Target, a DUF4347 domain-containing protein from Eubacteriales (possibly one domain of it): MGAGYHGGFGETAGSKLLSAAGASSSFVGSRAGDNLKQFALRVKAEDGYTDVVIHGNPDTAEYYYNGKWVYPDHRSVALMIKKDVGYKSGPIRLLSCSAGKKDFGFAQNLANKMGVPVKAPTDTLWVWPNGRITIGPNQFTNTGTWRVFKPKKKGNS

Starting design, a 69-residue minibinder: QLTIDEALKLVFIVDPNLKVESKDNVKLFPIGDKIYASIKMSKHTFYVYVIGIEDGKYRVIDYFIIEKD

Backbone model:
Amino acid sequence: MGAGYHGGFGETAGSKLLSAAGASSSFVGSRAGDNLKQFALRVKAEDGYTDVVIHGNPDTAEYYYNGKWVYPDHRSVALMIKKDVGYKSGPIRLLSCSAGKKDFGFAQNLANKMGVPVKAPTDTLWVWPNGRITIGPNQFTNTGTWRVFKPKKKGNS
Amino acid sequence: QLTIDEALKLVFIVDPNLKVESKDNVKLFPIGDKIYASIKMSKHTFYVYVIGIEDGKYRVIDYFIIEKD
Repeated sequence: MGAGYHGGFGETAGSKLLSAAGASSSFVGSRAGDNLKQFALRVKAEDGYTDVVIHGNPDTAEYYYNGKWVYPDHRSVALMIKKDVGYKSGPIRLLSCSAGKKDFGFAQNLANKMGVPVKAPTDTLWVWPNGRITIGPNQFTNTGTWRVFKPKKKGNS
Repeated sequence: QLTIDEALKLVFIVDPNLKVESKDNVKLFPIGDKIYASIKMSKHTFYVYVIGIEDGKYRVIDYFIIEKD
């Protein structure tokens, strides 16, 4: 079962709400049966960023494909971003749980592959009805933060 | 101070058809003068019921949904 369907509360028939208002566009890394749409519809655009909304962990993305969860790496996600509508250039805000937790994890690898800065959270992302985001082990414990990862070679300190 | 059973009793008054698969999915967060009862409905969807005091009694006064990435 594709856990996490939102029951369609406030969901529109089209995907226009997935193109965030403001100066940026959004990519939602999902397939049929993925429930990231409701998360993405609530997120407010951040000027200057292209939003990439995909489930994640410190090392890979996660999405539901062909009846099971798969864990694409930064190279696969980079390809998805470049081929899918909305991304042309510029920094990426990666709305992907814990993608920015490691100093050299998924977010740093993606920044290196894309050649642009990647902004990513250090913990689980929770979106509230008004679009507020908390970053932490639960919805109310906002102990995490956003980190910006600039392109560099692995091991370049 | 509420137990999980007491909180669920209040929740079922306002949402009698709610299916709670396990009490392990229920967490209570006292914040200010309210208690937020968070119920995990799926891997990514959490129902939150706001419990406040009216006329000396606890009752659900609001509810909303929080989505997890």

The site centred on the target's L125–W128 strand, flanked by helical L36 and F39 and loops carrying H55, C97, Q139 and F140. The binder's fourth strand paired with the target's, ending in the C-terminal D69. All structures, and all gains or losses in binding, were computed rather than measured.

## Variant 1: F29I+K68V

The binder's F29 rested on target N138 and F140, and K68 on target T124 and W126. In our computational screen, this pair was predicted to weaken binding greatly. No reliable pose emerged. Shorter, branched side chains may have covered those surfaces poorly, but neither change was isolated.

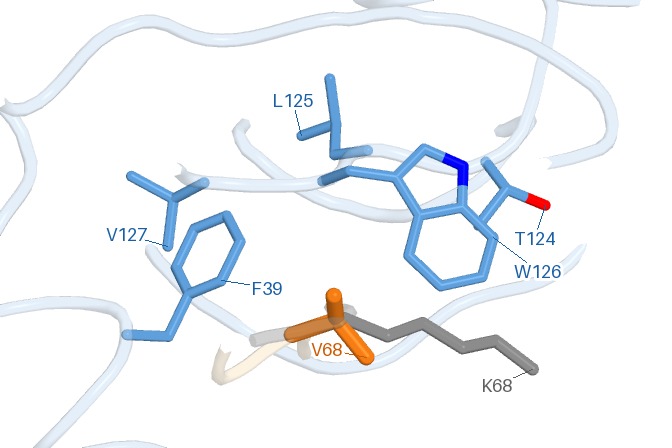
K68V laid onto the earlier pose near target T124 and W126, with the old side chain gray, the new one orange and the target blue. Here and below, any dashes link polar atoms that lie close in one sampled model; the text counts only contacts that most of the models share.

## Variant 2: Y36T+K43Q+H44Y

Binder Y36 touched target F140, K43 grazed target E62 and W69, and H44 lay against target N35, H55 and W69, hydrogen bonding to H55. What this variant did to predicted binding was essentially nothing. T36 still reached F140, Q43 brushed target R31, and Y44 traded the hydrogen bond for packing on R31. Largely preserved packing may explain the tolerance.

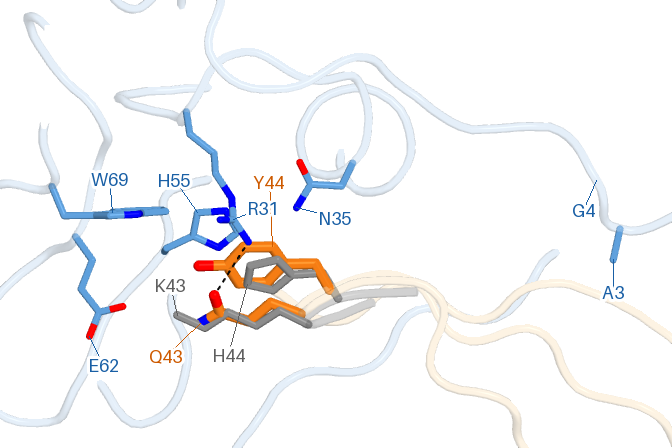
H44Y and K43Q beside target R31, N35, H55, E62 and W69.

## Variant 3: F46Y+E67Q+D69N

Binder F46 contacted target W126 and Q139. E67 paired with the target's V127 backbone beside Q38 and F39, while D69 sat among target F39, S96, C97 and L125. Swapping in these changes left a stronger predicted binder, which became the baseline.

Y46 kept only W126, Q67 retained its contacts, and N69 added a hydrogen bond to the target's L95 backbone. Unlike aspartate, asparagine can donate to a carbonyl and is cheaper to bury, though the credit could not be divided.

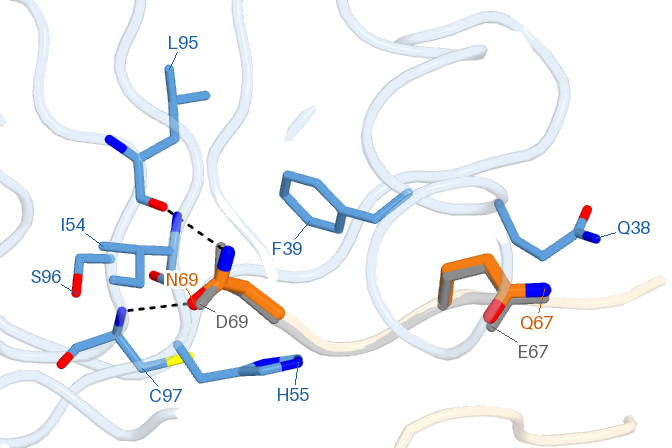
D69N and E67Q among target Q38, F39, H55, L95 and C97.

## Variant 4: Y63K+I65T

Binder Y63 had no steady contact, and I65 hydrogen bonded through its backbone to target R42. With both changes adopted, the target was predicted to be held more tightly, so they were carried forward.

K63 made no steady contact either, while T65 settled on target F39. Binder H44 gained a hydrogen bond to target E62. Q67 moved from packing on target Q38 and V127 to N35 and L36, and N69 left F39. The benefit may have come from this reseating of the strand.

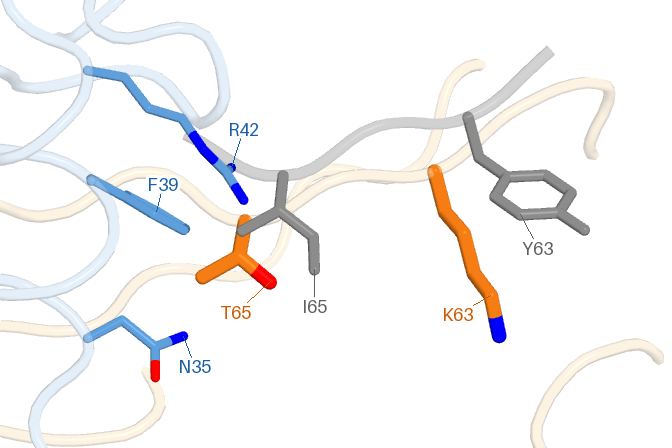
I65T and Y63K near target N35, F39 and R42.

## Variant 5: N69R

Binder N69 lay against target L36, H55 and L125, its side chain hydrogen bonding to H55 and the backbone of I54, H55 and L95. The screen predicted weaker binding for N69R. Arginine reached target V53, L95 and V127 but lost those side-chain bonds, and the pose shifted. A long, charged residue probably fitted this partly hydrophobic pocket badly.

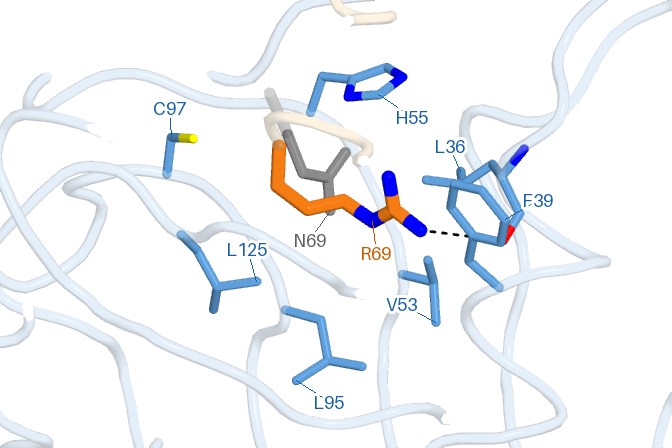
N69R among target L36, V53, H55, L95 and L125.

## Variant 6: V48Q

Binder V48 leaned on target F140. Relative to the baseline, the computed effect of V48Q was negligible. Glutamine hydrogen bonded to target Q139 instead, perhaps offsetting the lost packing and contacts that lapsed at binder K43, Q67 and K68.

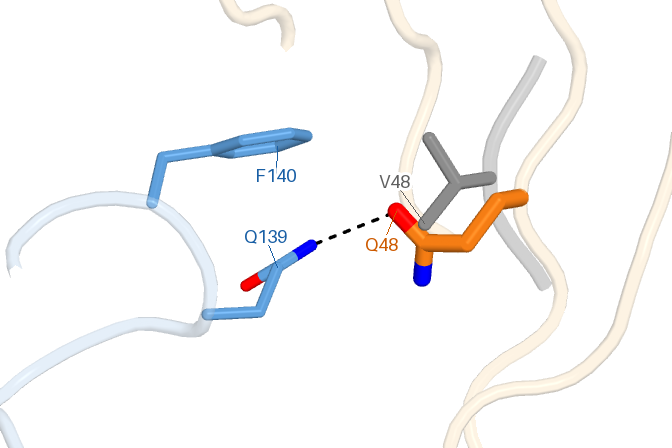
V48Q beside target Q139 and F140.

## Variant 7: K43Y+Y46H+F64L

Binder K43 formed a salt bridge with target E62 and touched target W69. Y46 lay on target W126, and F64 on target W128 and P129. Introducing all three left an about equally good binder in the model.

Y43 only skimmed E62, H46 kept W126 and hydrogen bonded to target Q139, and L64 covered the same residues as phenylalanine. The salt bridge looked dispensable, unless another change compensated.

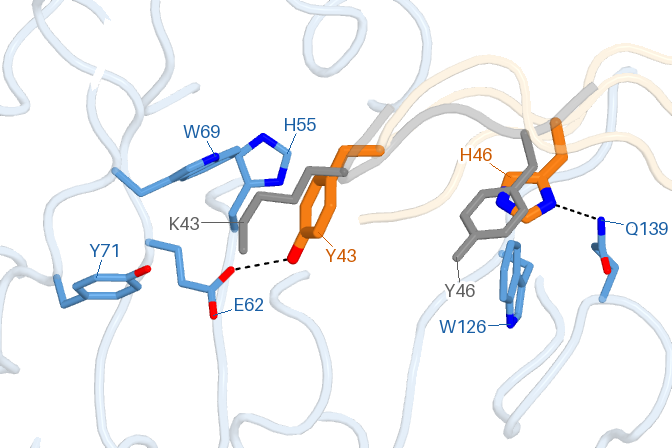
K43Y and Y46H near target E62, W69, W126 and Q139.

## Variant 8: Y46L+T65W

Binder Y46 packed against target W126, and T65 against target F39. With these replaced, the target was expected to be held far more weakly.

L46 still touched W126, but W65 turned to target Q38 and R42. Binder H44 lost its bond to target E62, and Q67 lost target L36, undoing part of variant 4's reseating. Bulk at 65 was a plausible cause, as was losing the ring at 46.

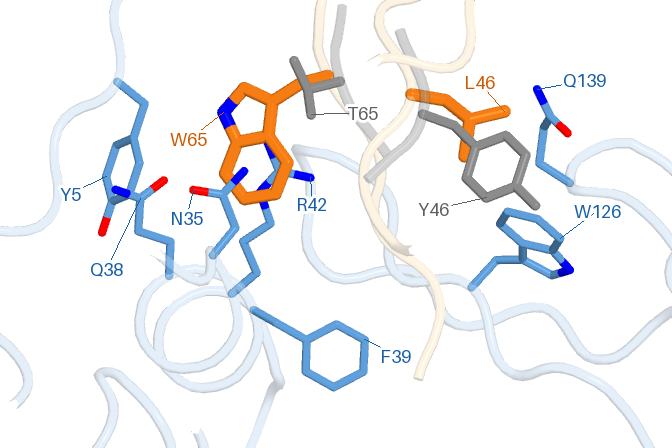
T65W and Y46L near target Q38, F39, R42 and W126.

## Variant 9: F29N+F64I+K68S

Binder F29 covered target N138 and F140, and F64 covered W128 and P129. K68 ran along target C97, T124 and W126, its backbone bonded to H55. Our screen predicted a large loss of binding, with no dependable pose. As in variant 1, positions 29 and 68 changed together, and lost packing at either could have been responsible, as could F64I.

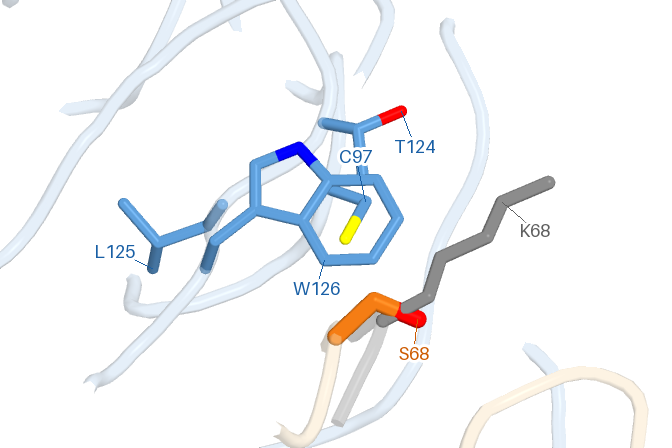
K68S beside target C97, T124, L125 and W126.

## Variant 10: F64W

Binder F64 sat on target W128 and P129. What F64W did to modelled binding was reduce it. Tryptophan kept both partners, while binder N69 stopped packing on target H55. The contacts explained little, though the larger ring may have nudged the strand.

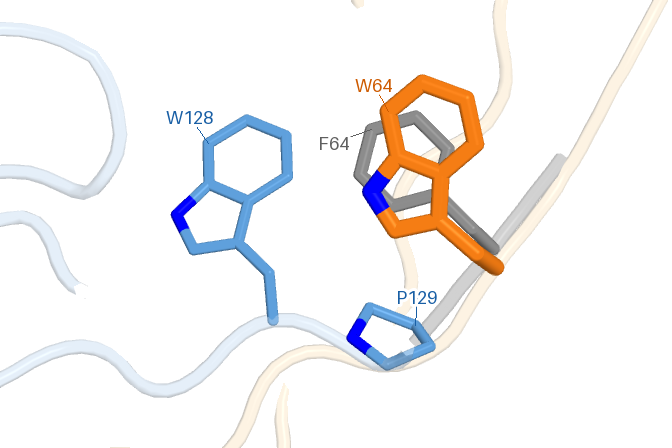
F64W against target W128 and P129.

## Variant 11: K68Y

Binder K68 stretched across target C97, T124 and W126. Swapping in tyrosine left a far weaker predicted binder that could not be placed with confidence. This single change showed that position 68 was sensitive by itself. Lysine's slim, flexible chain probably lay along W126 in a way a rigid ring could not.

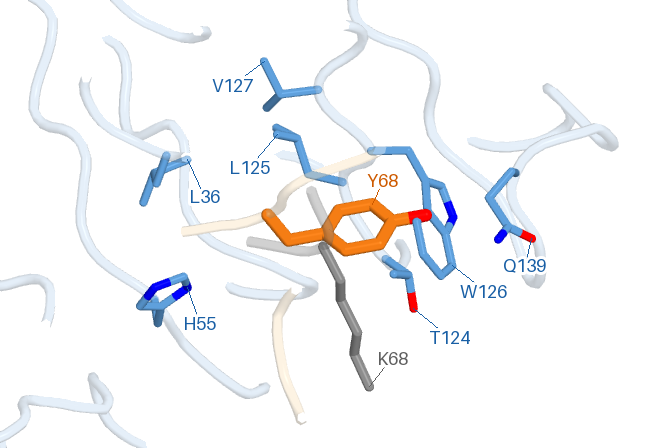
K68Y laid onto the earlier pose near target H55, T124 and W126.

## Variant 12: N69A

Binder N69 filled the pocket by target L36, H55 and L125 with a hydrogen-bonding amide. With N69A adopted, the target was predicted to be held far more tightly, and this became the baseline.

Alanine packed against target L36, S96 and L125 and kept the backbone bonds to H55, G56, C97 and L125. Binder Q67 gained a bond to the target's N35 backbone. The amide's hydrogen bonds had probably not repaid the cost of burying it, whereas a methyl let the terminus seat snugly.

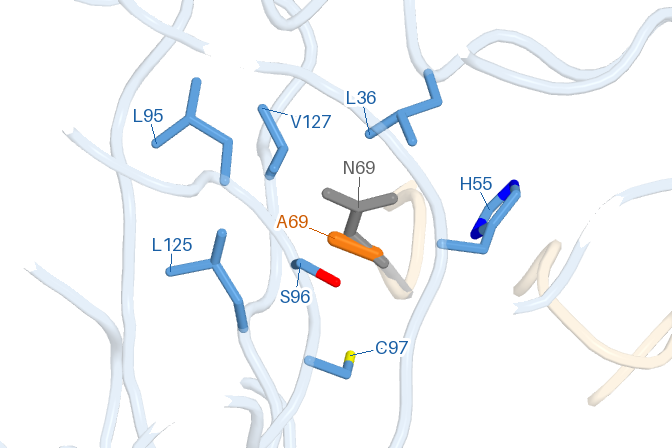
N69A among target L36, H55, S96, C97 and L125.

## Variant 13: S38D+K43R+K63F

Binder S38 hydrogen bonded to target Q139, K43 paired with target E62, and K63 now shared a backbone bond with target H6. In the screen, this combination was predicted to weaken binding sharply.

D38 and R43 kept their partners, and R43 added a bond to target Y71. However, F63 lost H6, the pose shifted, and binder T65 and A69 lost target F39 and C97, respectively. That displacement may have outweighed the new bond, though no single change could be blamed.

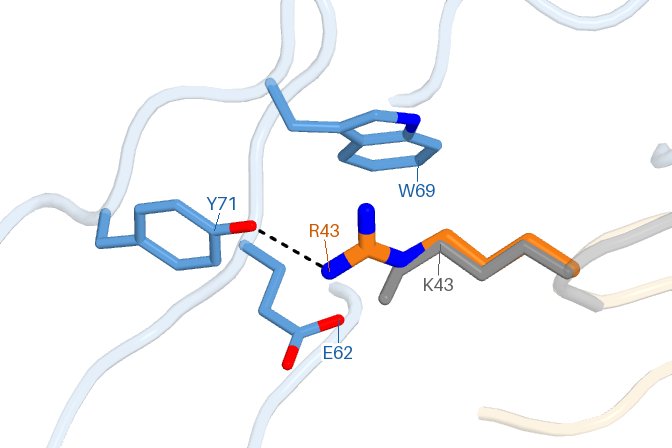
K43R near target E62, W69 and Y71, with the old binder laid onto the new pose.

## Variant 14: I66L+K68Q+A69G

Binder I66 touched target W126, W128 and Q139, K68 lay along T124 and W126, and A69 occupied the terminal pocket. The predicted effect on binding was a large reduction.

Q68 kept lysine's contacts, but L66 lost W126, and G69 lost all its packing plus the bonds to target H55 and G56. Glycine may have been too small and flexible, although the other changes could also have hurt.

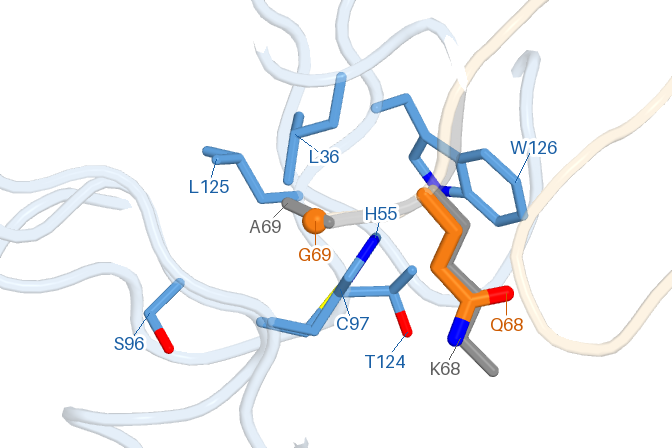
A69G and K68Q near target L36, H55, C97, L125 and W126.

## Variant 15: I66F+Q67N+K68L

Binder I66 and K68 flanked target W126, while Q67 spanned target D34, N35, L36 and F39 and paired with V127. Swapping in this set left a weaker binder in the model.

F66 added contact with V127, but N67 lost the backbone pairing and L68 lost target C97. The pose shifted, taking binder A69 off target L36. Disturbed strand pairing was a likely contributor.

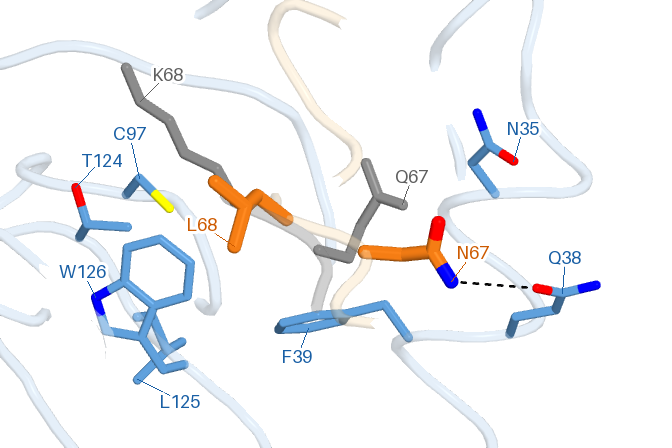
Q67N and K68L near target N35, Q38, F39, T124 and W126.

## Variant 16: Y46F

Binder Y46 rested on target W126. With phenylalanine restored, the target was expected to be held about equally tightly. F46 kept that contact, though binder Q67 lost its bond to target N35. The hydroxyl seemed unnecessary, suggesting that variant 3's gain arose at 67 or 69.

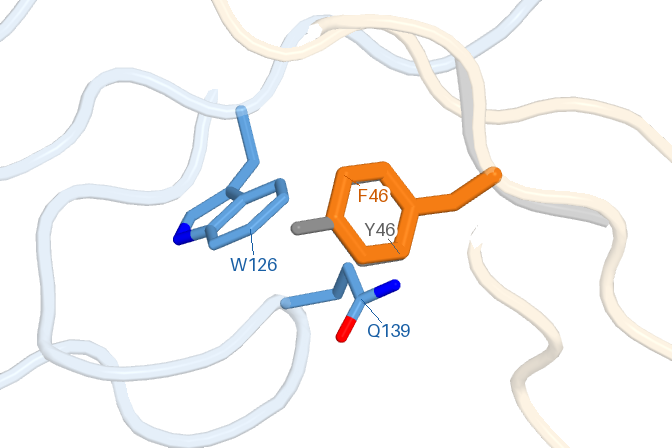
Y46F beside target W126 and Q139.

## Variant 17: K63R+T65I+Q67E

Binder K63 bonded to the target's H6 backbone, T65 touched target F39, and Q67 lay along target D34–L36. Our screen predicted roughly unchanged binding.

R63 lost H6, I65 kept F39, and E67 preserved the V127 pairing and hydrogen bonded to target N35, despite the like charge of nearby D34. Keeping the strand in register may have mattered more than charge here.

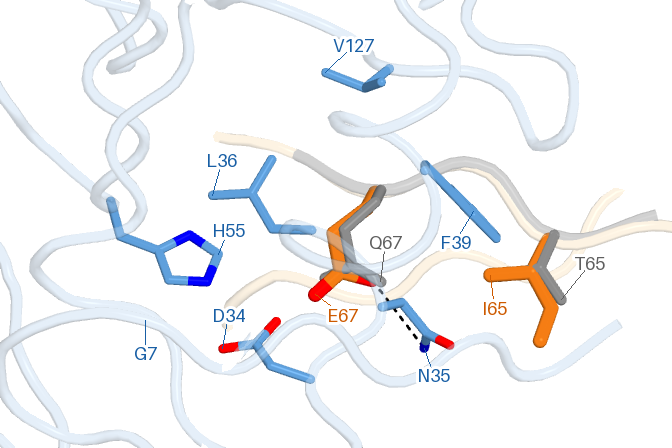
Q67E and T65I near target D34, N35, L36, F39 and V127.

## What the target wants

The best design was variant 12, carrying F46Y+Y63K+I65T+E67Q+D69A, with a confidently modelled interface and far better predicted binding than the start: QLTIDEALKLVFIVDPNLKVESKDNVKLFPIGDKIYASIKMSKHTYYVYVIGIEDGKYRVIDKFTIQKA

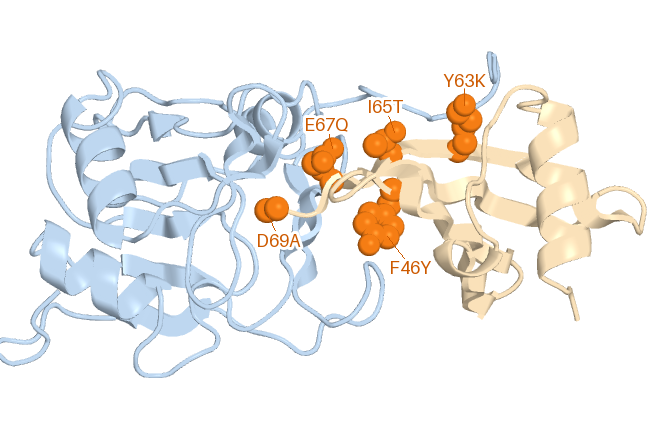
The final complex, with the target pale blue, the binder pale orange and side chains changed from the start as orange spheres.

The predictions favored an interface carried by binder positions 64–69, with backbone pairing to target V127 and L125. The clearest preferences were alanine at 69, small and nonpolar in the pocket by target L36 and L125, and lysine at 68, along target W126. They also supported glutamine or glutamate at 67, isoleucine at 66, threonine or isoleucine at 65, and phenylalanine or leucine at 64. Around that strand, a ring at 46 suited target W126 and F29 was worth keeping over target F140, while 36, 43, 44 and 48 looked tolerant.

The predictions argued directly against arginine at 69, tyrosine at 68 and tryptophan at 64. Glycine at 69, asparagine at 67 and tryptophan at 65 were suspect too, but appeared only alongside other changes.